# Mutating a minibinder against a UrcA family protein

The target, a UrcA family protein from Alphaproteobacteria: MSRLKLAGWLVLLPMAAAAQDTVPYGSRAGMQVSVVARSGIDTADAVVRVVHTRADARSYCVHYVLDPSDRCVEDTMADLAGQLRDRIDGNCETGVFTDLWGTRMQFLGRMAQPTELGADWDLRVIEDTDAGPLDGSMASGYGVALDQFRALCPARLN

The starting design, a 94-residue minibinder: MTKEEFEKIEKILEEKRKEAVKEKSLKKIEKYDVIDDFFAYLNRNKNLKKAKKIAKKNAKKFKHLNYEDIKKEIKEVAEEVKGEVLEKVIKLFK

Computed backbone of the complex, before any changes:
């Protein structure tokens, strides 16, 4: 048993388990999933595993729907059941990643100039070849995509 | 769409969202969010084709929405406002 080594580390531990983080799946308040594991952050094989929890559904219900009832929580969870992936994953070297909806995205670094709506980062949907970078608006999903990429590849956004 | 037209659209959608919240209808809240995103994108970007793509993509995110219902409601909201936005919406969904 590696007693001294584990004692010194206390095994990495439950940093994620002790301090639960969330990642947005949408632009409205409380549209979030909870992070349950991370691997390969800032590498070519980055993965963030997630679960849409009852607490996440309650955050949406309380902060956006303004209905703190268990009925709202249950309906929210049922509406999203099977709709979201259980992870985001990507290659921080190429900037290619797959979001919570299964959309393949690419981060291409800082824009030479911000978009008209203030997007500083070049994020694109790979299968939409004529769309260009996300424009920074809520409707485009720019902030959500950026937050998901940051969870995988935070060093690229320094 | 004119600034005045967009302000009227936002007012219509806000009232519809308020009613949906009072009814505790998540389906209606989700529907009006998708429609609001369509008009907000159209107002900012002026790109009808991209606004349509966004509405279609967002309608697929929720089990209880479908794009044909979203398209119908977009037309109805535009009809309440008339003007340039109605012409654009009719042309887009022809």
């Amino acid at each position: 048993m590696s007693r001294l080594k584990l004692a010194g580390w206390l095994v990495l531990l439950p940093m994620a388990a002790a301090a639960q983080d969330t990642v947005p799946y949408g632009s409205r308040a409380g549209m979030q999933v909870s992070v349950v594991a991370r691997s390969g952050i800032d590498t070519a094989d980055a993965v963030v595993r997630v679960v849409h929890t009852r607490a996440d559904a309650r955050s949406y219900c309380v902060h956006y729907v303004l209905d703190p009832s268990d009925r709202c929580v249950e309906d929210t969870m049922a509406d999203l059941a099977g709709q979201l992936r259980d992870r985001i994953d990507g290659n921080c070297e190429t900037g290619v990643f797959t979001d919570l909806w299964g959309t393949r995205m690419q981060f291409l670094g800082r824009m030479a100039q911000p978009t008209e709506l203030g997007a500083d980062w070049d994020l694109r949907v790979i299968e939409d070849t004529d769309a260009g970078p996300l424009d920074g608006s809520m409707a485009s999903g720019y902030g959500v995509a950026l937050d998901q990429f940051r969870a995988l590849c935070p060093a690229r956004l320094n | 769409m004119t600034k005045e037209e967009f302000e009227k659209i936002e007012k219509i959608l806000e009232e519809k969202r308020k009613e949906a919240v009072k009814e505790k209808s998540l389906k209606k809240i989700e529907k009006y969010d998708v429609i609001d995103d369509f008009f907000a994108y159209l107002n900012r970007n002026k790109n009808l084709k991209k606004a349509k793509k966004i509405a279609k993509k967002n309608a697929k995110k929720f089990k209880h929405l479908n794009y044909e219902d979203i398209k119908k409601e977009i037309k109805e909201v535009a009809e309440e406002v008339k003007g340039e936005v109605l012409e654009k919406v009719i042309k887009l969904f022809k």

The site combines target helices, carrying Tyr60, Tyr64, Asp79 and Ala139, with loops carrying Arg28, Gln83, Trp101, Asp128 and Asp130. The binder meets it mainly through its second and third helices and the loop that follows. All structures and binding outcomes here are computed predictions, not experimental findings.

Each variant is built on the running best and compared with it. Mutations always refer to the binder.

## K50L and K61L

Does this variant improve binding?

Result: No, predicted binding declines sharply. In the binder's third helix, Lys50 hydrogen-bonds to the target's Ala131 backbone, and Lys61 rests against target Trp101. Leucine's side chain cannot hydrogen-bond, but the model cannot place this variant reliably, and either mutation could be responsible.

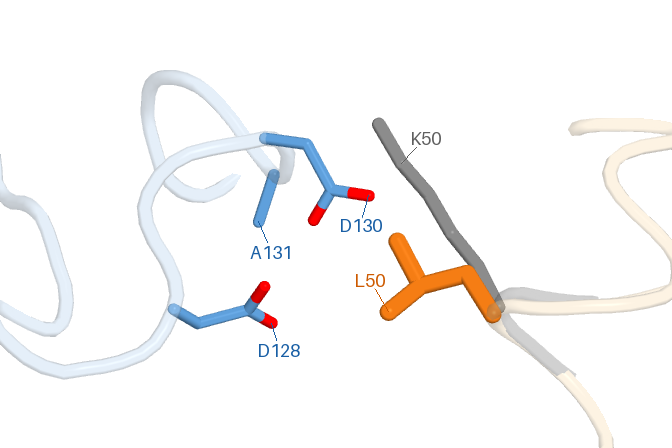
K50L near target Asp128, Asp130 and Ala131, overlaid on the earlier pose, with the old side chain gray, the new one orange and target residues blue. Here and below, any dashes link polar atoms that lie close in one sampled model; the description keeps to bonds found in a majority of the models.

## Y41L

What does Y41L do to affinity?

Result: It greatly lowers predicted affinity. Tyr41, in the binder's second helix, lies against target Ala139 and Ser140. With leucine, no dependable binding arrangement emerges, suggesting that a branched side chain cannot replace the flat ring.

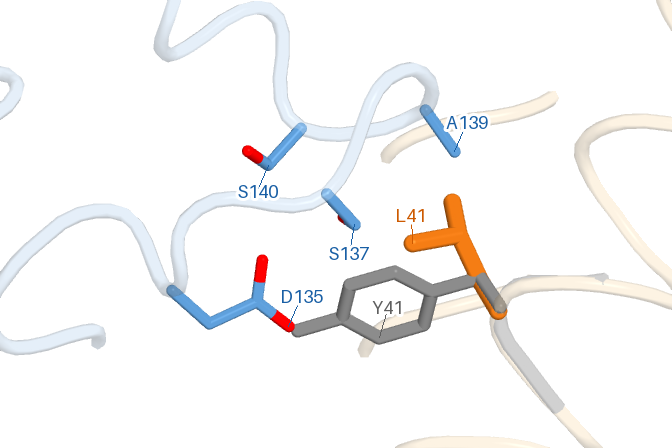
Y41L, overlaid on the earlier pose, near target Asp135, Ser137, Ala139 and Ser140.

## I54L and K61R

Does this pair affect binding?

Result: It seems to: modelled binding is much weaker. Binder Ile54, in the third helix, only grazes target Ala139, while Lys61 contacts target Trp101. Both swaps are conservative, yet the variant's placement becomes uncertain. The contacts do not explain why.

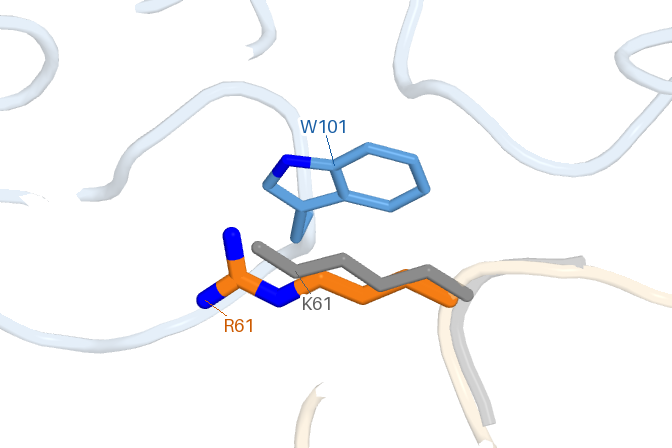
K61R, overlaid on the earlier pose, beside target Trp101.

## Y41F and H64K

Does this variant bind better than the running best?

Result: Yes, predicted binding improves, and both mutations carry forward. Phe41 keeps only faint contact with target Ala139. In the binder's loop, His64 only brushed target Asp79, whereas Lys64 settles against it and hydrogen-bonds through its own backbone. The backbones of binder Lys60 and Lys63 also gain hydrogen bonds, to target Gln83 and Asp79 respectively, though binder Lys50 loses its bond to Ala131. A better-seated loop is plausible, but neither mutation is tested alone.

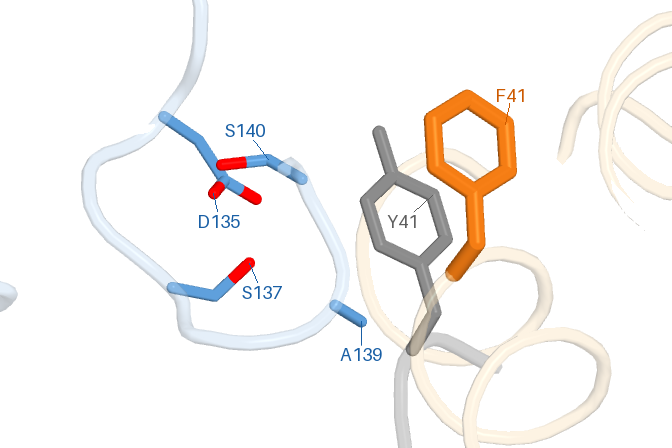
Y41F near target Asp135, Ser137, Ala139 and Ser140.

## F41Y and K57R

What do these mutations do to affinity?

Result: They raise predicted affinity, giving a new running best that retains Lys64. The restored Tyr41 lies against target Asp135 and Ala139. In the third helix, Arg57 trades lysine's hydrogen bond to target Thr103 for a salt bridge with target Asp128. Either change could help.

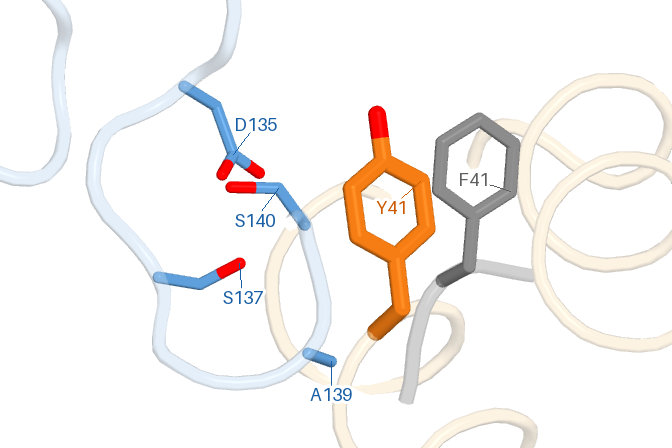
F41Y near target Asp135, Ser137, Ala139 and Ser140.

## D33Y and F62R

Do these mutations change binding?

Result: They appear to: computed binding weakens substantially. Binder Asp33, in the second helix, forms a salt bridge with target Arg28 and a hydrogen bond with target Tyr64. Tyrosine loses both, and binder Arg17 also lets go of Tyr64. In the loop, Phe62 touches target Asp79 and Leu80; arginine adds a salt bridge to Asp79, apparently without compensating.

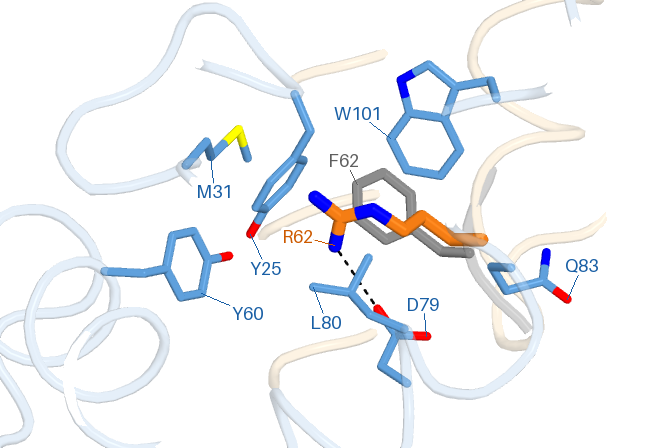
F62R among target residues including Asp79, Leu80 and Trp101.

## K50Y and K61R

Is binding improved in this variant?

Result: No, predicted binding falls steeply. Tyr50 keeps the contact with target Ala131 and adds Asp128. Arg61 still meets target Trp101 but loses Lys61's backbone hydrogen bond to target Gln83. Salt bridges from binder Asp36 to target Arg28 and binder Arg57 to target Asp128 vanish, perhaps outweighing a new one from binder Lys53 to Asp128.

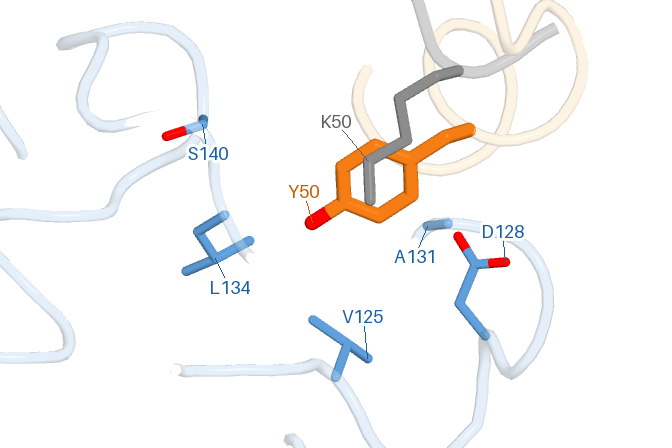
K50Y near target Val125, Asp128, Ala131, Leu134 and Ser140.

## I29V and K53L

What happens to affinity with this pair?

Result: Predicted affinity drops a long way, with no trustworthy pose. Binder Ile29, in the second helix, nestles against target Val65, and Lys53 forms a salt bridge with target Asp130. Valine shortens one side chain and leucine neutralizes the other, so either could matter.

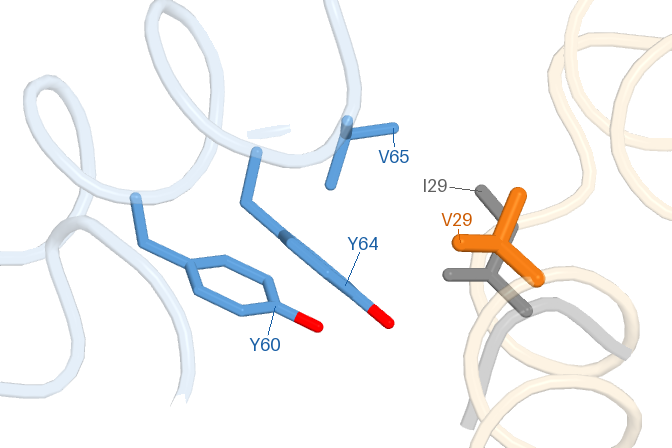
I29V near target Tyr60, Tyr64 and Val65.

## R17M and F62Y

Does this pair affect binding?

Result: It seems to: modelled binding is far weaker, and the docking is unreliable. Arg17, in the binder's first helix, hydrogen-bonds to target Tyr64's side chain and backbone, which methionine cannot mimic. Tyr62 adds a hydroxyl where phenylalanine meets target Asp79 and Leu80. Their effects cannot be separated.

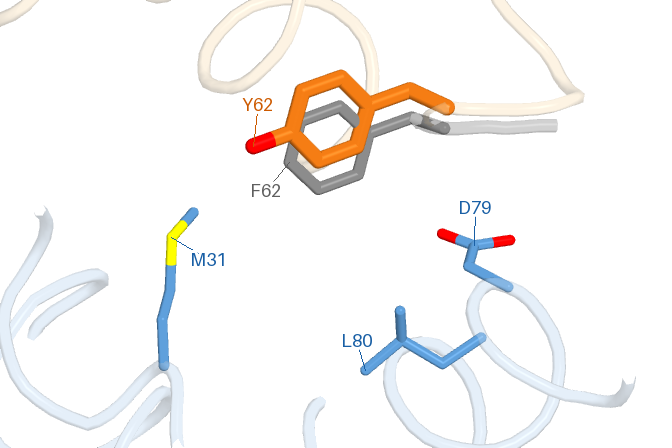
F62Y near target Met31, Asp79 and Leu80.

## K61W and F62Y

Does this variant improve on the running best?

Result: No, predicted binding declines sharply. The binder shifts position. Trp61 keeps target Trp101, loses the Gln83 bond and reaches target Tyr25 and Met31. Tyr62 leaves target Asp79 and Leu80 for Arg28, Met31 and Tyr64, while binder Arg17 loses Tyr64. The larger side chains seem to find new contacts at the expense of established ones.

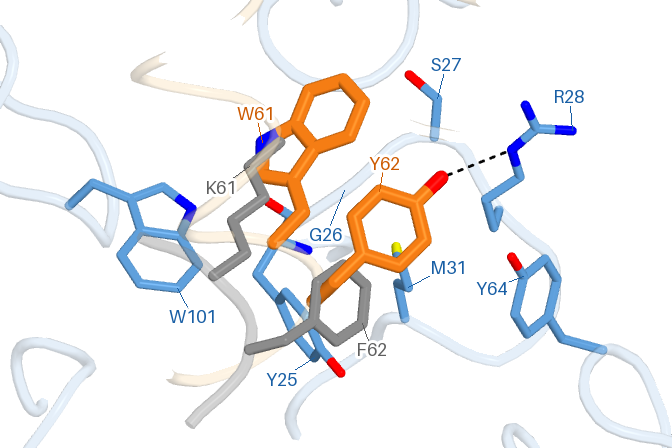
K61W and F62Y near target Tyr25, Arg28, Met31, Tyr64 and Trp101, with the old binder overlaid on the new pose.

## E30D and D33E

What do these swaps do to affinity?

Result: They greatly lower predicted affinity and leave the pose uncertain. Binder Glu30, in the second helix, sits near the like-charged target Asp79, while Asp33 links target Arg28 and Tyr64. Both charges are preserved, so side-chain length probably matters at one or both positions.

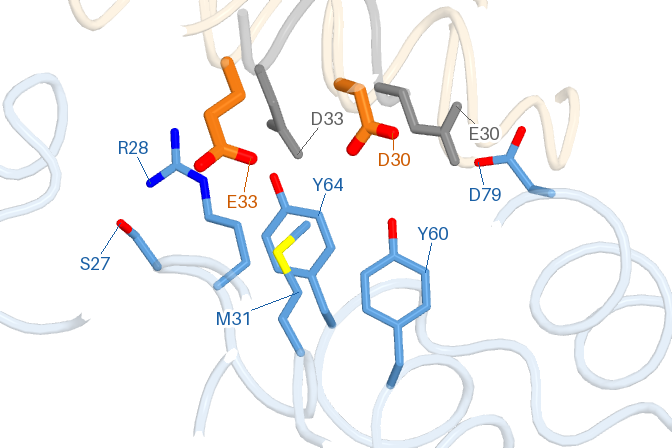
E30D and D33E near target Arg28, Tyr60, Tyr64 and Asp79.

## Y41K

Does Y41K influence binding?

Result: It appears to: computed binding is much weaker. Binder Tyr41 covers target Asp135 and Ala139. Lysine could in principle pair with the aspartate, but no convincing complex forms. As with leucine, the missing ring is a likely reason.

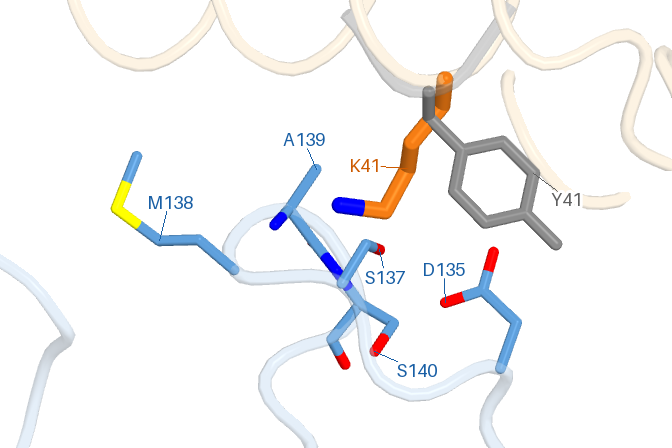
Y41K, overlaid on the earlier pose, near target Asp135, Ala139 and Ser140.

## D36L

Does D36L improve binding?

Result: No, predicted binding falls steeply, and the binder cannot be placed with confidence. Asp36, in the second helix, forms a salt bridge with target Arg28. Leucine cannot, suggesting that negative charge matters here.

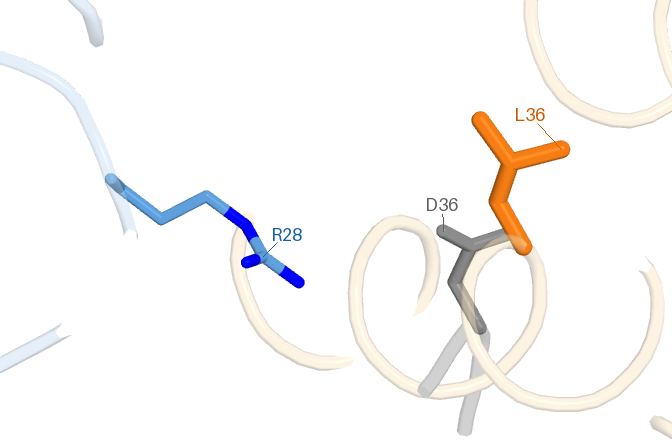
D36L beside target Arg28.

## R44D and K61Q

What does this pair do to affinity?

Result: It lowers predicted affinity substantially. In the second helix, Asp44 keeps arginine's contact with target Leu117. Gln61 keeps target Trp101 but loses the backbone bond to Gln83, and binder Lys53 replaces Arg57 at target Asp128. Both mutations remove positive charge, which may suit this acidic surface poorly.

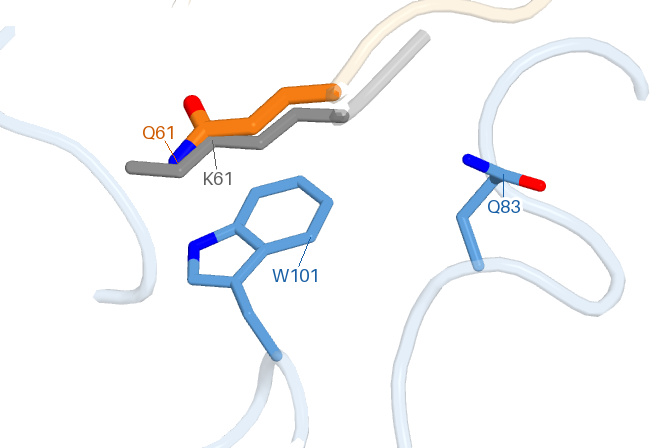
K61Q near target Gln83 and Trp101.

## E30L

Does E30L affect binding?

Result: It seems to: predicted binding improves, and this becomes the running best. Binder Glu30 holds a negative charge near target Asp79. Leucine only lightly brushes target Met31, Tyr60 and Asp79, so the gain probably comes from relieving repulsion. The earlier aspartate at this position kept that charge.

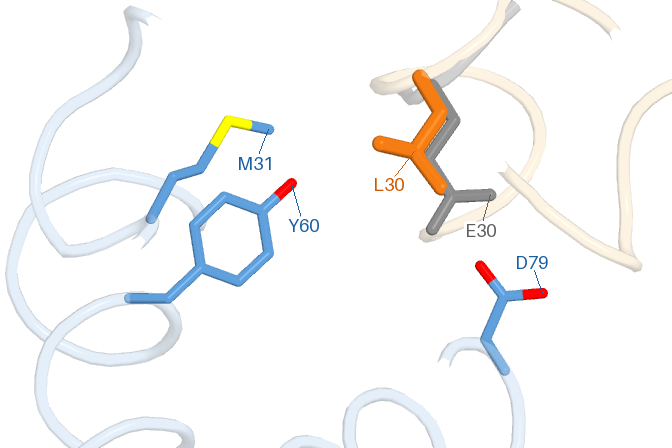
E30L near target Met31, Tyr60 and Asp79.

## E79K

Does E79K bind better than the running best?

Result: No, predicted binding is on a par, so the mutation is not kept. Binder position 79, in the fourth helix, makes no lasting target contact with either charge. The salt bridge from binder Lys53 to target Asp130 disappears without evident cost.

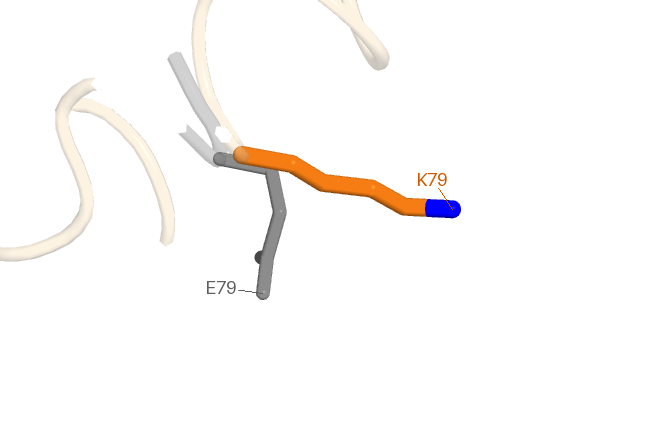
E79K, with no target residue close enough to draw.

## K46G and K82A

What do these mutations do to affinity?

Result: They leave predicted affinity about unchanged, and the running best stands. Neither binder loop position steadily touches the target, before or after. Binder Lys53 again loses its bridge to target Asp130.

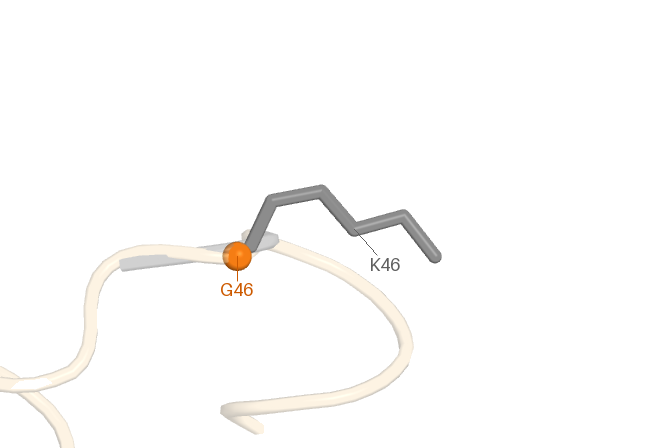
K46G, with no target residue close enough to draw.

## The final design

The best design overall carries E30L, K57R and H64K, with Tyr41 restored. It is predicted to bind far better than the start, with a confidently modelled interface.

Its sequence: MTKEEFEKIEKILEEKRKEAVKEKSLKKILKYDVIDDFFAYLNRNKNLKKAKKIAKRNAKKFKKLNYEDIKKEIKEVAEEVKGEVLEKVIKLFK

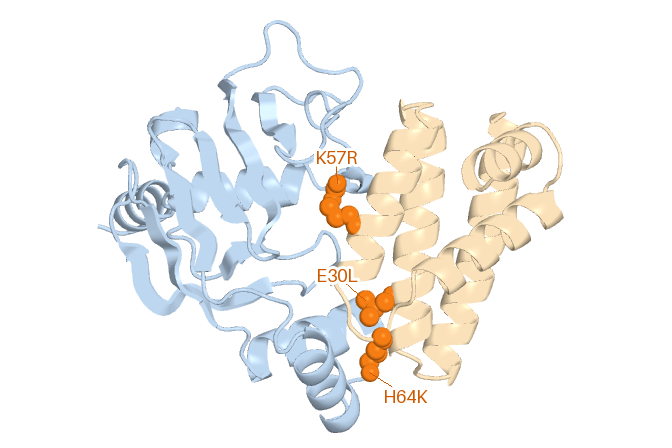
The final complex, with the target pale blue, the binder pale orange and side chains that differ from the start as orange spheres.

## What this target wants

The predictions favor binder aspartates at 33, 36 and 37 around target Arg28. Asp36 is sensitive to replacement, although its salt bridge is not a steady feature of the final model. Binder Arg17 and Asp33 supply hydrogen bonds to target Tyr64, while hydrophobic Leu26 and Ile29 cover the patch around target Tyr60 and Val65.

Binder position 41 appears to need an aromatic ring against target Ala139, preferably the tyrosine of the final design. Positive charge suits the target's acidic loop, with binder Arg57 meeting Asp128. Near target Asp79, the predictions favor uncharged leucine at binder position 30, and Lys64 belongs to a binder segment whose backbone bonds to target Asp79 and Gln83.

They argue against an acid at binder position 30, leucine at 36, and leucine or lysine at 41. Binder Lys61 and Phe62, beside target Trp101, are best retained: every variant replacing either fares far worse in the model, though always alongside a second mutation.